# Varying an antibody Fv against an archaeal HIT family protein

The site on this target, an archaeal HIT family protein, posed a mixed chemical problem. It ran from a helix through a loop into a strand, placing charged side chains beside nonpolar ones and exposed backbone. A binder had to cover the nonpolar surface while compensating polar groups for the water they lost.

Target sequence: MNEKECIFCKIAAKEIPANVVYEDSKVMAFLDIQPANKGHVLVIPKTHYTTLSEIPDTLLAEIAKVIKKVSKAVLKVTKNRAFNIVQSNGKTAGQIVMHAHFHIIPRFEDDGLSLGRLNRLPYKYEQGEDKKLMKEIRKAMME

Starting Fv: VH: QVQLVQSGAEVKKPGASVKVSCKAFGYTLTSYVIHWVRQAPGQGLEWVGWILPKLDLTNYAQKFQGRVTMTRDTSISTAYMELSRLRSDDTAVYYCARNEEGVAGLGIWGQGTMVTVSS VL: DIQMTQSPSSVSASVGDRVTIACRASESIFSSVNWYQQRPGKAPQLLIYAASTLASGVPSRFSGSGSGTDFTLTINSLQPEDFATYYCQQSVNLSYTFGGGTKLEIK

The two are predicted to dock like this:
Amino acid sequence: MNEKECIFCKIAAKEIPANVVYEDSKVMAFLDIQPANKGHVLVIPKTHYTTLSEIPDTLLAEIAKVIKKVSKAVLKVTKNRAFNIVQSNGKTAGQIVMHAHFHIIPRFEDDGLSLGRLNRLPYKYEQGEDKKLMKEIRKAMME
Amino acid sequence: QVQLVQSGAEVKKPGASVKVSCKAFGYTLTSYVIHWVRQAPGQGLEWVGWILPKLDLTNYAQKFQGRVTMTRDTSISTAYMELSRLRSDDTAVYYCARNEEGVAGLGIWGQGTMVTVSS
Amino acid sequence: DIQMTQSPSSVSASVGDRVTIACRASESIFSSVNWYQQRPGKAPQLLIYAASTLASGVPSRFSGSGSGTDFTLTINSLQPEDFATYYCQQSVNLSYTFGGGTKLEIK
Repeated sequence: MNEKECIFCKIAAKEIPANVVYEDSKVMAFLDIQPANKGHVLVIPKTHYTTLSEIPDTLLAEIAKVIKKVSKAVLKVTKNRAFNIVQSNGKTAGQIVMHAHFHIIPRFEDDGLSLGRLNRLPYKYEQGEDKKLMKEIRKAMME
Repeated sequence: QVQLVQSGAEVKKPGASVKVSCKAFGYTLTSYVIHWVRQAPGQGLEWVGWILPKLDLTNYAQKFQGRVTMTRDTSISTAYMELSRLRSDDTAVYYCARNEEGVAGLGIWGQGTMVTVSS
Repeated sequence: DIQMTQSPSSVSASVGDRVTIACRASESIFSSVNWYQQRPGKAPQLLIYAASTLASGVPSRFSGSGSGTDFTLTINSLQPEDFATYYCQQSVNLSYTFGGGTKLEIK
């Protein structure tokens, strides 16, 4: 079960109308009502999980397959080749709705979006910092 | 208890407008979409549109585009439907309705408001 | 808007009969169909949602089935209180359109 005030839980339960483009027992995809571009779709688990890490592995794999299927259909309709997949985890990363959701955003020439571009200089590691960090991450992967 | 209470019957002339109210009791108005559905005498149900009060978002049936406006006043827990440029075929009972928690269909209905358009 | 076509427009049946009402959507709506009962002079009442799930308090003689474009409402062992008009409704998109209704008359 999930948070009663979650707008995406309500959409999954059909309490809030949405333009659904895909649905199975565990996953739903629908048009974003405030789309960044034509064909902007959201893909969600029907069960309430706040972030990517909370989603069970088997469900996450199913979501990935749905994203692939839906993105192919969307690009066929919008007649373009470029798109972004965006998923934000946590308020600091820009997550507004606290129900895990994956954006499929078709991209068009001069569409005014700067997704994935930095507005500042890249992070610069101190000497050896990157190698140390790499080792620490590899160690955490084994825990 | 959850309840939707509508304003009383209206008699209007062609060309006028009507504004029907739907007051919510027993729950927070902004938590649920309010649908408007009408039924002309002896006819079937016709979906008019909905409002999502939390975001002040609306969607209307194509037939009513340009003639219907749905609004809300959250301070008095009330949703409204206004239909303009009335015609005799707008004579109908107008219902507001919402879903029950976790249920897709419309399980909670107002009592209906009869709007009669006659010359 | 998605068109919802109900058939038949009316049916006469006897108490105890099995009645089936069909609803066809103009395009796939997955399982996003709801069914309502409306008795004369009353507001509609939700019977079934998501094609096959009974609403709270609805007798088990009612059942729904279908997916995609073709859906049915079945009433097993018709009772006198089942004299009413029945509507399907799609909820797959932003427009929640109703079918034209099926009037059930008891012989």

All structures and binding effects described here were computed, and none was measured. Residues were numbered sequentially along each chain, not by an antibody scheme. In each round, a script changed the best design so far, called the incumbent.

## 1. Heavy-chain A104→D

Heavy-chain A104, in CDR-H3, rested against target K14. With A104→D in place, the binder was predicted to underperform the incumbent by a wide margin.

The variant could not be placed reliably on the target. Aspartate beside lysine might look attractive, but this spot may have lacked the room or the water that a carboxylate needs.

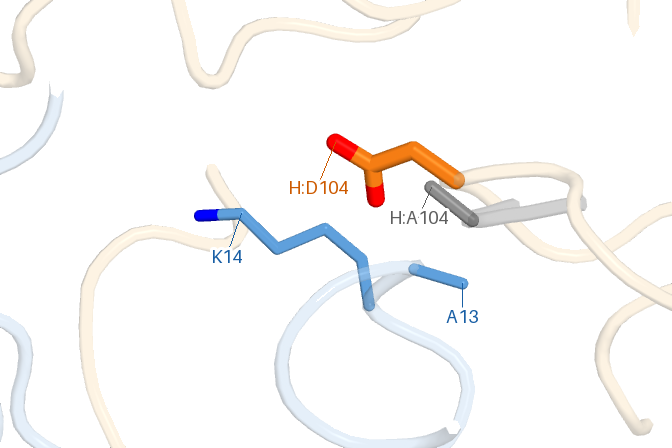
Heavy-chain A104→D beside target A13 and K14, with the old side chain gray, the new one orange and target residues blue. The close-ups each come from a single predicted structure, whose polar contacts are dashed; some don't hold up in repeat predictions, and the text doesn't count them.

## 2. Heavy-chain L57→D

Heavy-chain L57, in CDR-H2, only grazed target I33. For the binder carrying L57→D, predicted association was disfavored relative to the incumbent.

No dependable model of the complex emerged, and so faint a contact explained little. A charge may have been unwelcome near the nonpolar isoleucine.

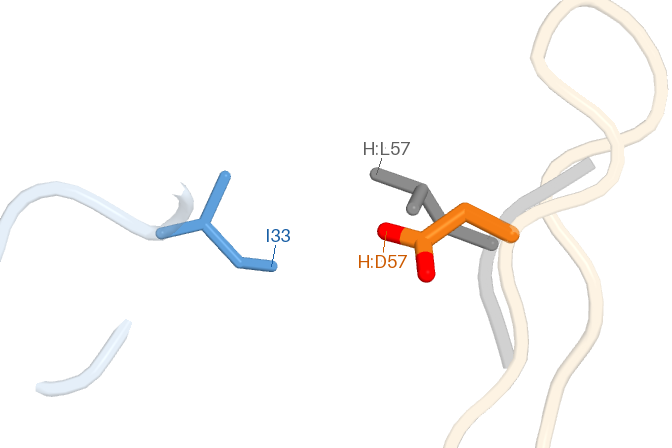
Heavy-chain L57→D near target I33, with the variant laid onto the earlier design's pose.

## 3. Heavy-chain L57→V and E101→Y, light-chain L94→E

Heavy-chain L57 skimmed target I33, and heavy-chain E101 in CDR-H3 formed a salt bridge with target K4. Light-chain L94 in CDR-L3 covered target P17, A18 and N19, with a backbone hydrogen bond to the last. The variant combining L57→V, E101→Y and L94→E was predicted to be a much weaker binder than the incumbent.

Its binding geometry was uncertain. Removing a salt bridge and putting a charge on a largely nonpolar patch were both plausible costs, but neither was isolated.

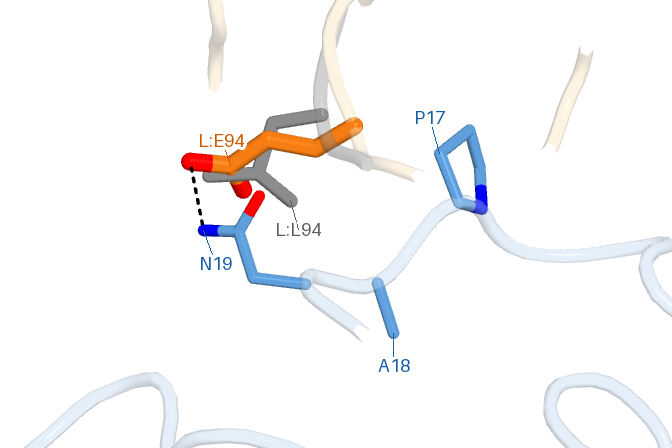
Light-chain L94→E with target P17, A18 and N19.

## 4. Light-chain Y96→F

Light-chain Y96, in CDR-L3, lay against target P17 and hydrogen-bonded to the backbone of target K14. With Y96→F in place, the binder roughly matched the incumbent in predicted affinity.

Phenylalanine kept the proline contact without the hydrogen bond, suggesting that the hydroxyl was dispensable. Elsewhere, light-chain F30 lost its packing on target V20, V21 and Y22, while heavy-chain L52 and K54 reached target I16 and I7, respectively.

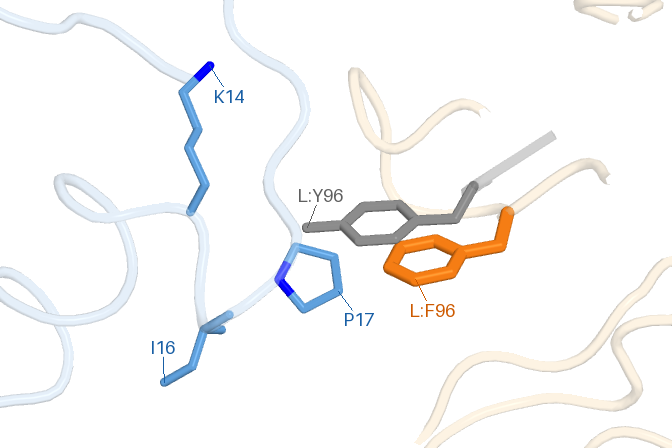
Light-chain Y96→F with target K14, I16 and P17.

## 5. Light-chain F30→L, V92→Y and L94→T

In the light chain, F30 of CDR-L1 covered target V20, V21 and Y22, V92 shared a backbone hydrogen bond with target V20, and L94 spanned target P17 to N19. For the binder carrying F30→L, V92→Y and L94→T, computed association was on par with the incumbent, still the starting design.

Light-chain L30 and Y92 made only glancing contacts, and light-chain Y96 lost its hydrogen bond. However, threonine retained the old leucine's contacts and added a hydrogen bond to target N19, while heavy-chain K54 and L55 met target I7. Gains and losses may have cancelled.

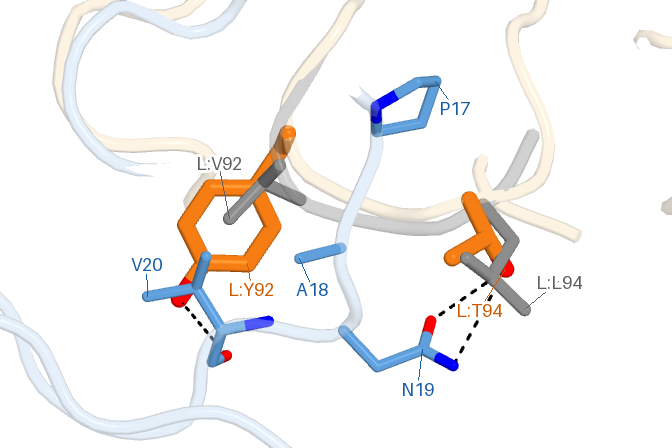
Light-chain L94→T and V92→Y with target P17, A18, N19 and V20.

## 6. Light-chain S91→D

Light-chain S91, in CDR-L3, scarcely reached target K14. The S91→D variant was predicted to be by far the stronger binder and became the incumbent.

Aspartate packed against that lysine, forming a salt bridge and a backbone hydrogen bond, and heavy-chain N99 gained a bond to the lysine's backbone. Pairing the charge probably outweighed two losses at target N19: packing by light-chain N93 and the backbone hydrogen bond from light-chain L94.

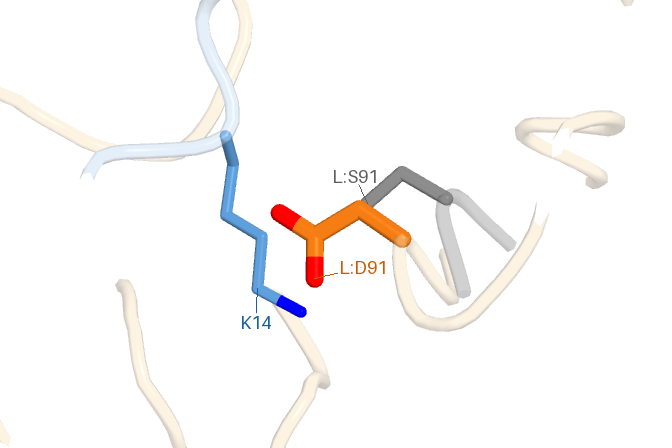
Light-chain S91→D with target K14.

## 7. Light-chain N93→S

Light-chain N93, in CDR-L3, now only brushed target P17, A18 and N19. With N93→S in place, the binder was predicted to outperform the incumbent, and the change was carried forward.

Serine touched those residues just as lightly. Light-chain L94 regained its backbone hydrogen bond to target N19, while light-chain Y96 lost its bond to the backbone of target K14. The smaller side chain may have helped indirectly by letting the loop settle.

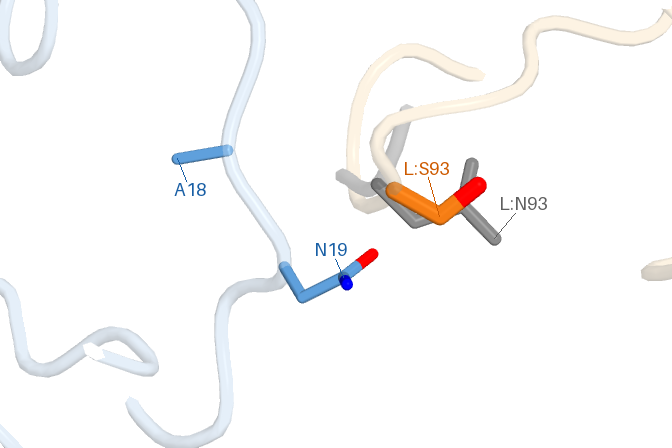
Light-chain N93→S with target A18 and N19.

## 8. Heavy-chain E100→A

Heavy-chain E100, in CDR-H3, made marginal contact with target E15. For the binder carrying E100→A, modelled association was on par with the incumbent, which stayed.

Alanine was equally peripheral. Removing the like charge brought no clear benefit, perhaps because the two glutamates had been too distant or too well solvated to repel much.

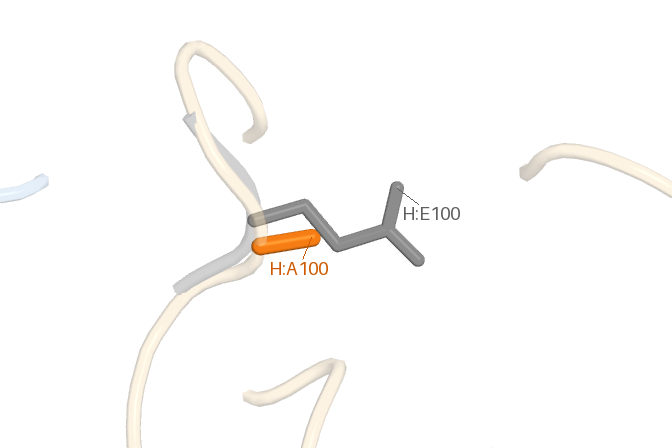
Heavy-chain E100→A, with no target residue close enough to be drawn.

## 9. Light-chain D91→E

Light-chain D91 held target K14 through packing, a backbone hydrogen bond and a salt bridge. Built from the incumbent, the D91→E variant was predicted to be much the weaker binder.

Glutamate kept the packing and hydrogen bond but lost the salt bridge. Since the charge was unchanged, the extra methylene probably carried the carboxylate out of position.

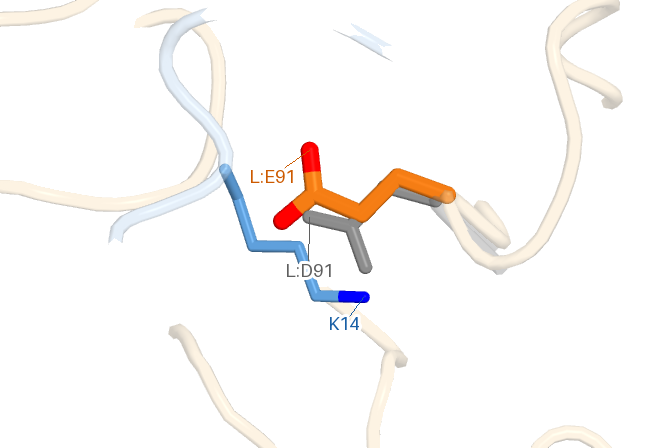
Light-chain D91→E with target K14.

## 10. Heavy-chain E100→R, light-chain V92→M and S93→Q

Heavy-chain E100 grazed target E15, and light-chain S93 grazed target P17 to N19. Light-chain V92 leaned on target V20 and bonded to it backbone to backbone. With E100→R, V92→M and S93→Q in place, the binder was predicted to underperform the incumbent.

All three positions kept their contacts, and arginine gained no salt bridge. Light-chain F30 lost its packing on target V20. The longer CDR-L3 side chains may have crowded their neighbors, though no single change could be blamed.

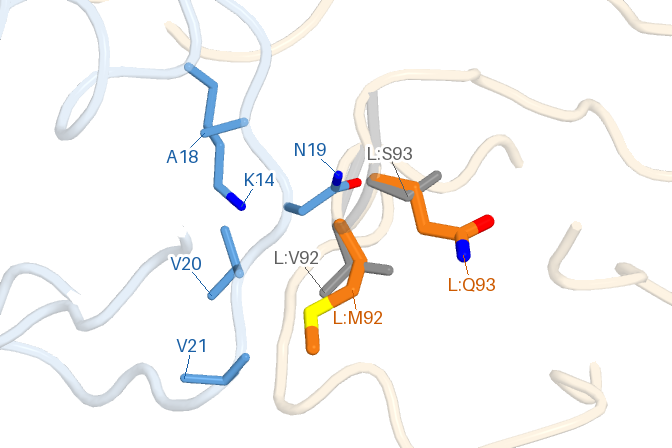
Light-chain V92→M and S93→Q with target K14, A18, N19, V20 and V21.

## 11. Light-chain Y96→W

Light-chain Y96 sat against target P17. For the binder carrying Y96→W, predicted association was about level with the incumbent, so tyrosine stayed.

Tryptophan covered the same proline, and heavy-chain N99 switched its hydrogen bond from the backbone of target K14 to target E15. As with phenylalanine, an aromatic face seemed sufficient.

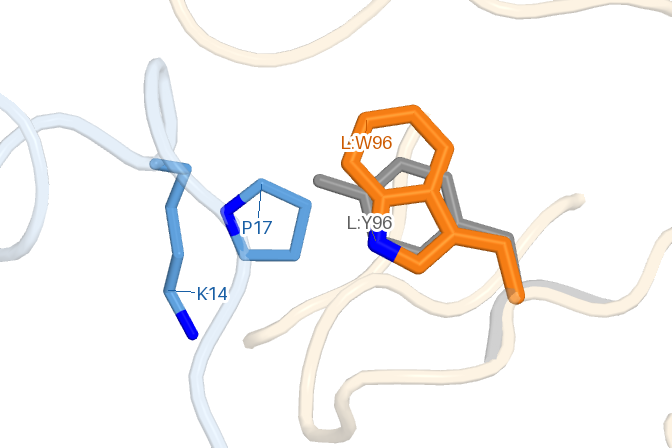
Light-chain Y96→W with target K14 and P17.

## 12. Light-chain D91→W

Light-chain D91 still made its salt bridge and backbone hydrogen bond with target K14. The D91→W variant was computed to be a far weaker binder than the incumbent.

Tryptophan lay against target K14 and P17 but made neither polar interaction. Among other shifts, light-chain F30 lost target V21 and light-chain S32 lost its bond to target E23, while new packing appeared at target I7 and I33. Added nonpolar contact apparently could not replace the charge pair.

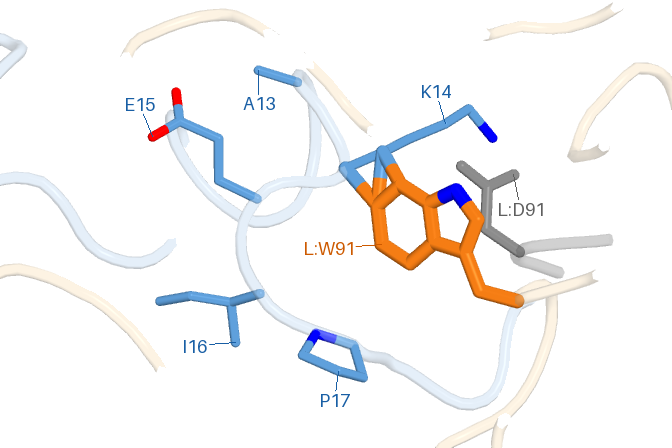
Light-chain D91→W with target A13, K14, E15, I16 and P17.

## 13. Heavy-chain S31→D, light-chain S32→D and L94→I

Heavy-chain S31 in CDR-H1 made a backbone hydrogen bond to target K10, and light-chain S32 in CDR-L1 hydrogen-bonded to target K14 and E23. Light-chain L94 covered target P17 to N19. With S31→D, S32→D and L94→I in place, the binder was predicted to outperform the incumbent and replaced it.

Heavy-chain D31 kept the backbone bond. Light-chain D32 took over the salt bridge to target K14 from light-chain D91, despite lying near the like charge of target E23. Light-chain I94 kept leucine's contacts and added a backbone-to-backbone bond with target A18, while light-chain S93 bonded to target N19. Either the charge arrangement or the added bonds could have helped, and the credit could not be divided.

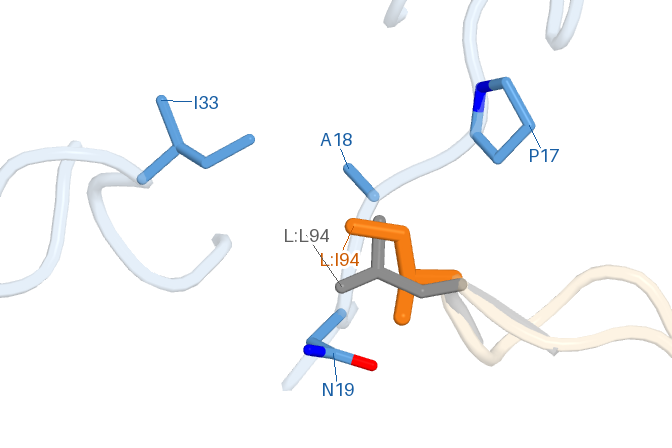
Light-chain L94→I with target P17, A18, N19 and I33.

## 14. Light-chain Y96→W

In the new incumbent, light-chain Y96 still rested on target P17. For the binder carrying Y96→W, predicted association was on par with the incumbent, and the change was not kept.

The proline contact persisted, and heavy-chain N99 again switched its bond to target E15. Light-chain D32 gained packing on target K14, while heavy-chain Y32 lost packing on target E15. The larger ring seemed to rearrange contacts without net benefit.

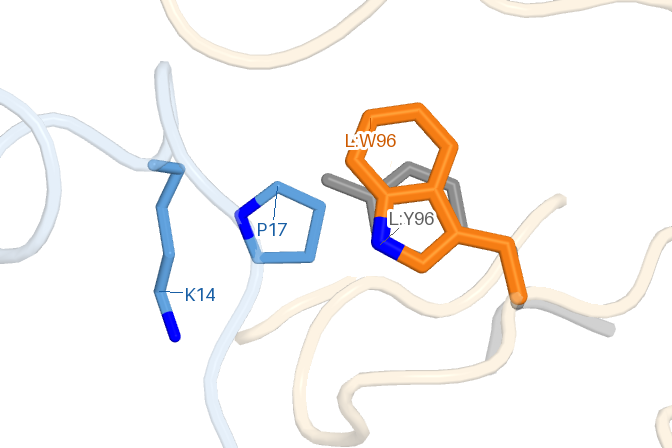
Light-chain Y96→W beside target K14 and P17.

## The best design and what the predictions favored

The design from round 13 was the best overall, with predicted binding far stronger than at the start. It carried heavy-chain S31→D and light-chain S32→D, S91→D, N93→S and L94→I.

Final Fv: VH: QVQLVQSGAEVKKPGASVKVSCKAFGYTLTDYVIHWVRQAPGQGLEWVGWILPKLDLTNYAQKFQGRVTMTRDTSISTAYMELSRLRSDDTAVYYCARNEEGVAGLGIWGQGTMVTVSS VL: DIQMTQSPSSVSASVGDRVTIACRASESIFSDVNWYQQRPGKAPQLLIYAASTLASGVPSRFSGSGSGTDFTLTINSLQPEDFATYYCQQDVSISYTFGGGTKLEIK

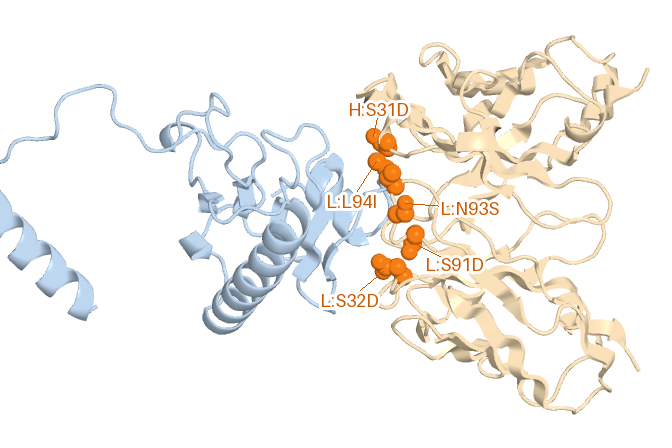
The whole final complex, with the target pale blue, the binder pale orange and side chains that differ from the start as orange spheres.

Above all, the predictions favored a precisely placed carboxylate beside target K14. Aspartate at light-chain 91 far surpassed serine, glutamate and tryptophan, although the final model assigned the salt bridge to light-chain D32.

Along target P17 to V20, they favored backbone hydrogen bonds from light-chain 92 and 94, a small serine at light-chain 93, and an uncharged, branched side chain at light-chain 94. Any of the three aromatics tried at light-chain 96 served against target P17. Light-chain F30 covered the adjoining strand, though some variants lost that packing without a net predicted cost. Heavy-chain V33, W50, N99 and G102 also engaged the target loop but were never varied.

The predictions disfavored aspartate at heavy-chain 57 or 104, and longer or bulkier replacements for light-chain D91. Less certainly, because the changes came in groups, they argued against glutamate at light-chain 94 and against lengthening light-chain 92 and 93 together.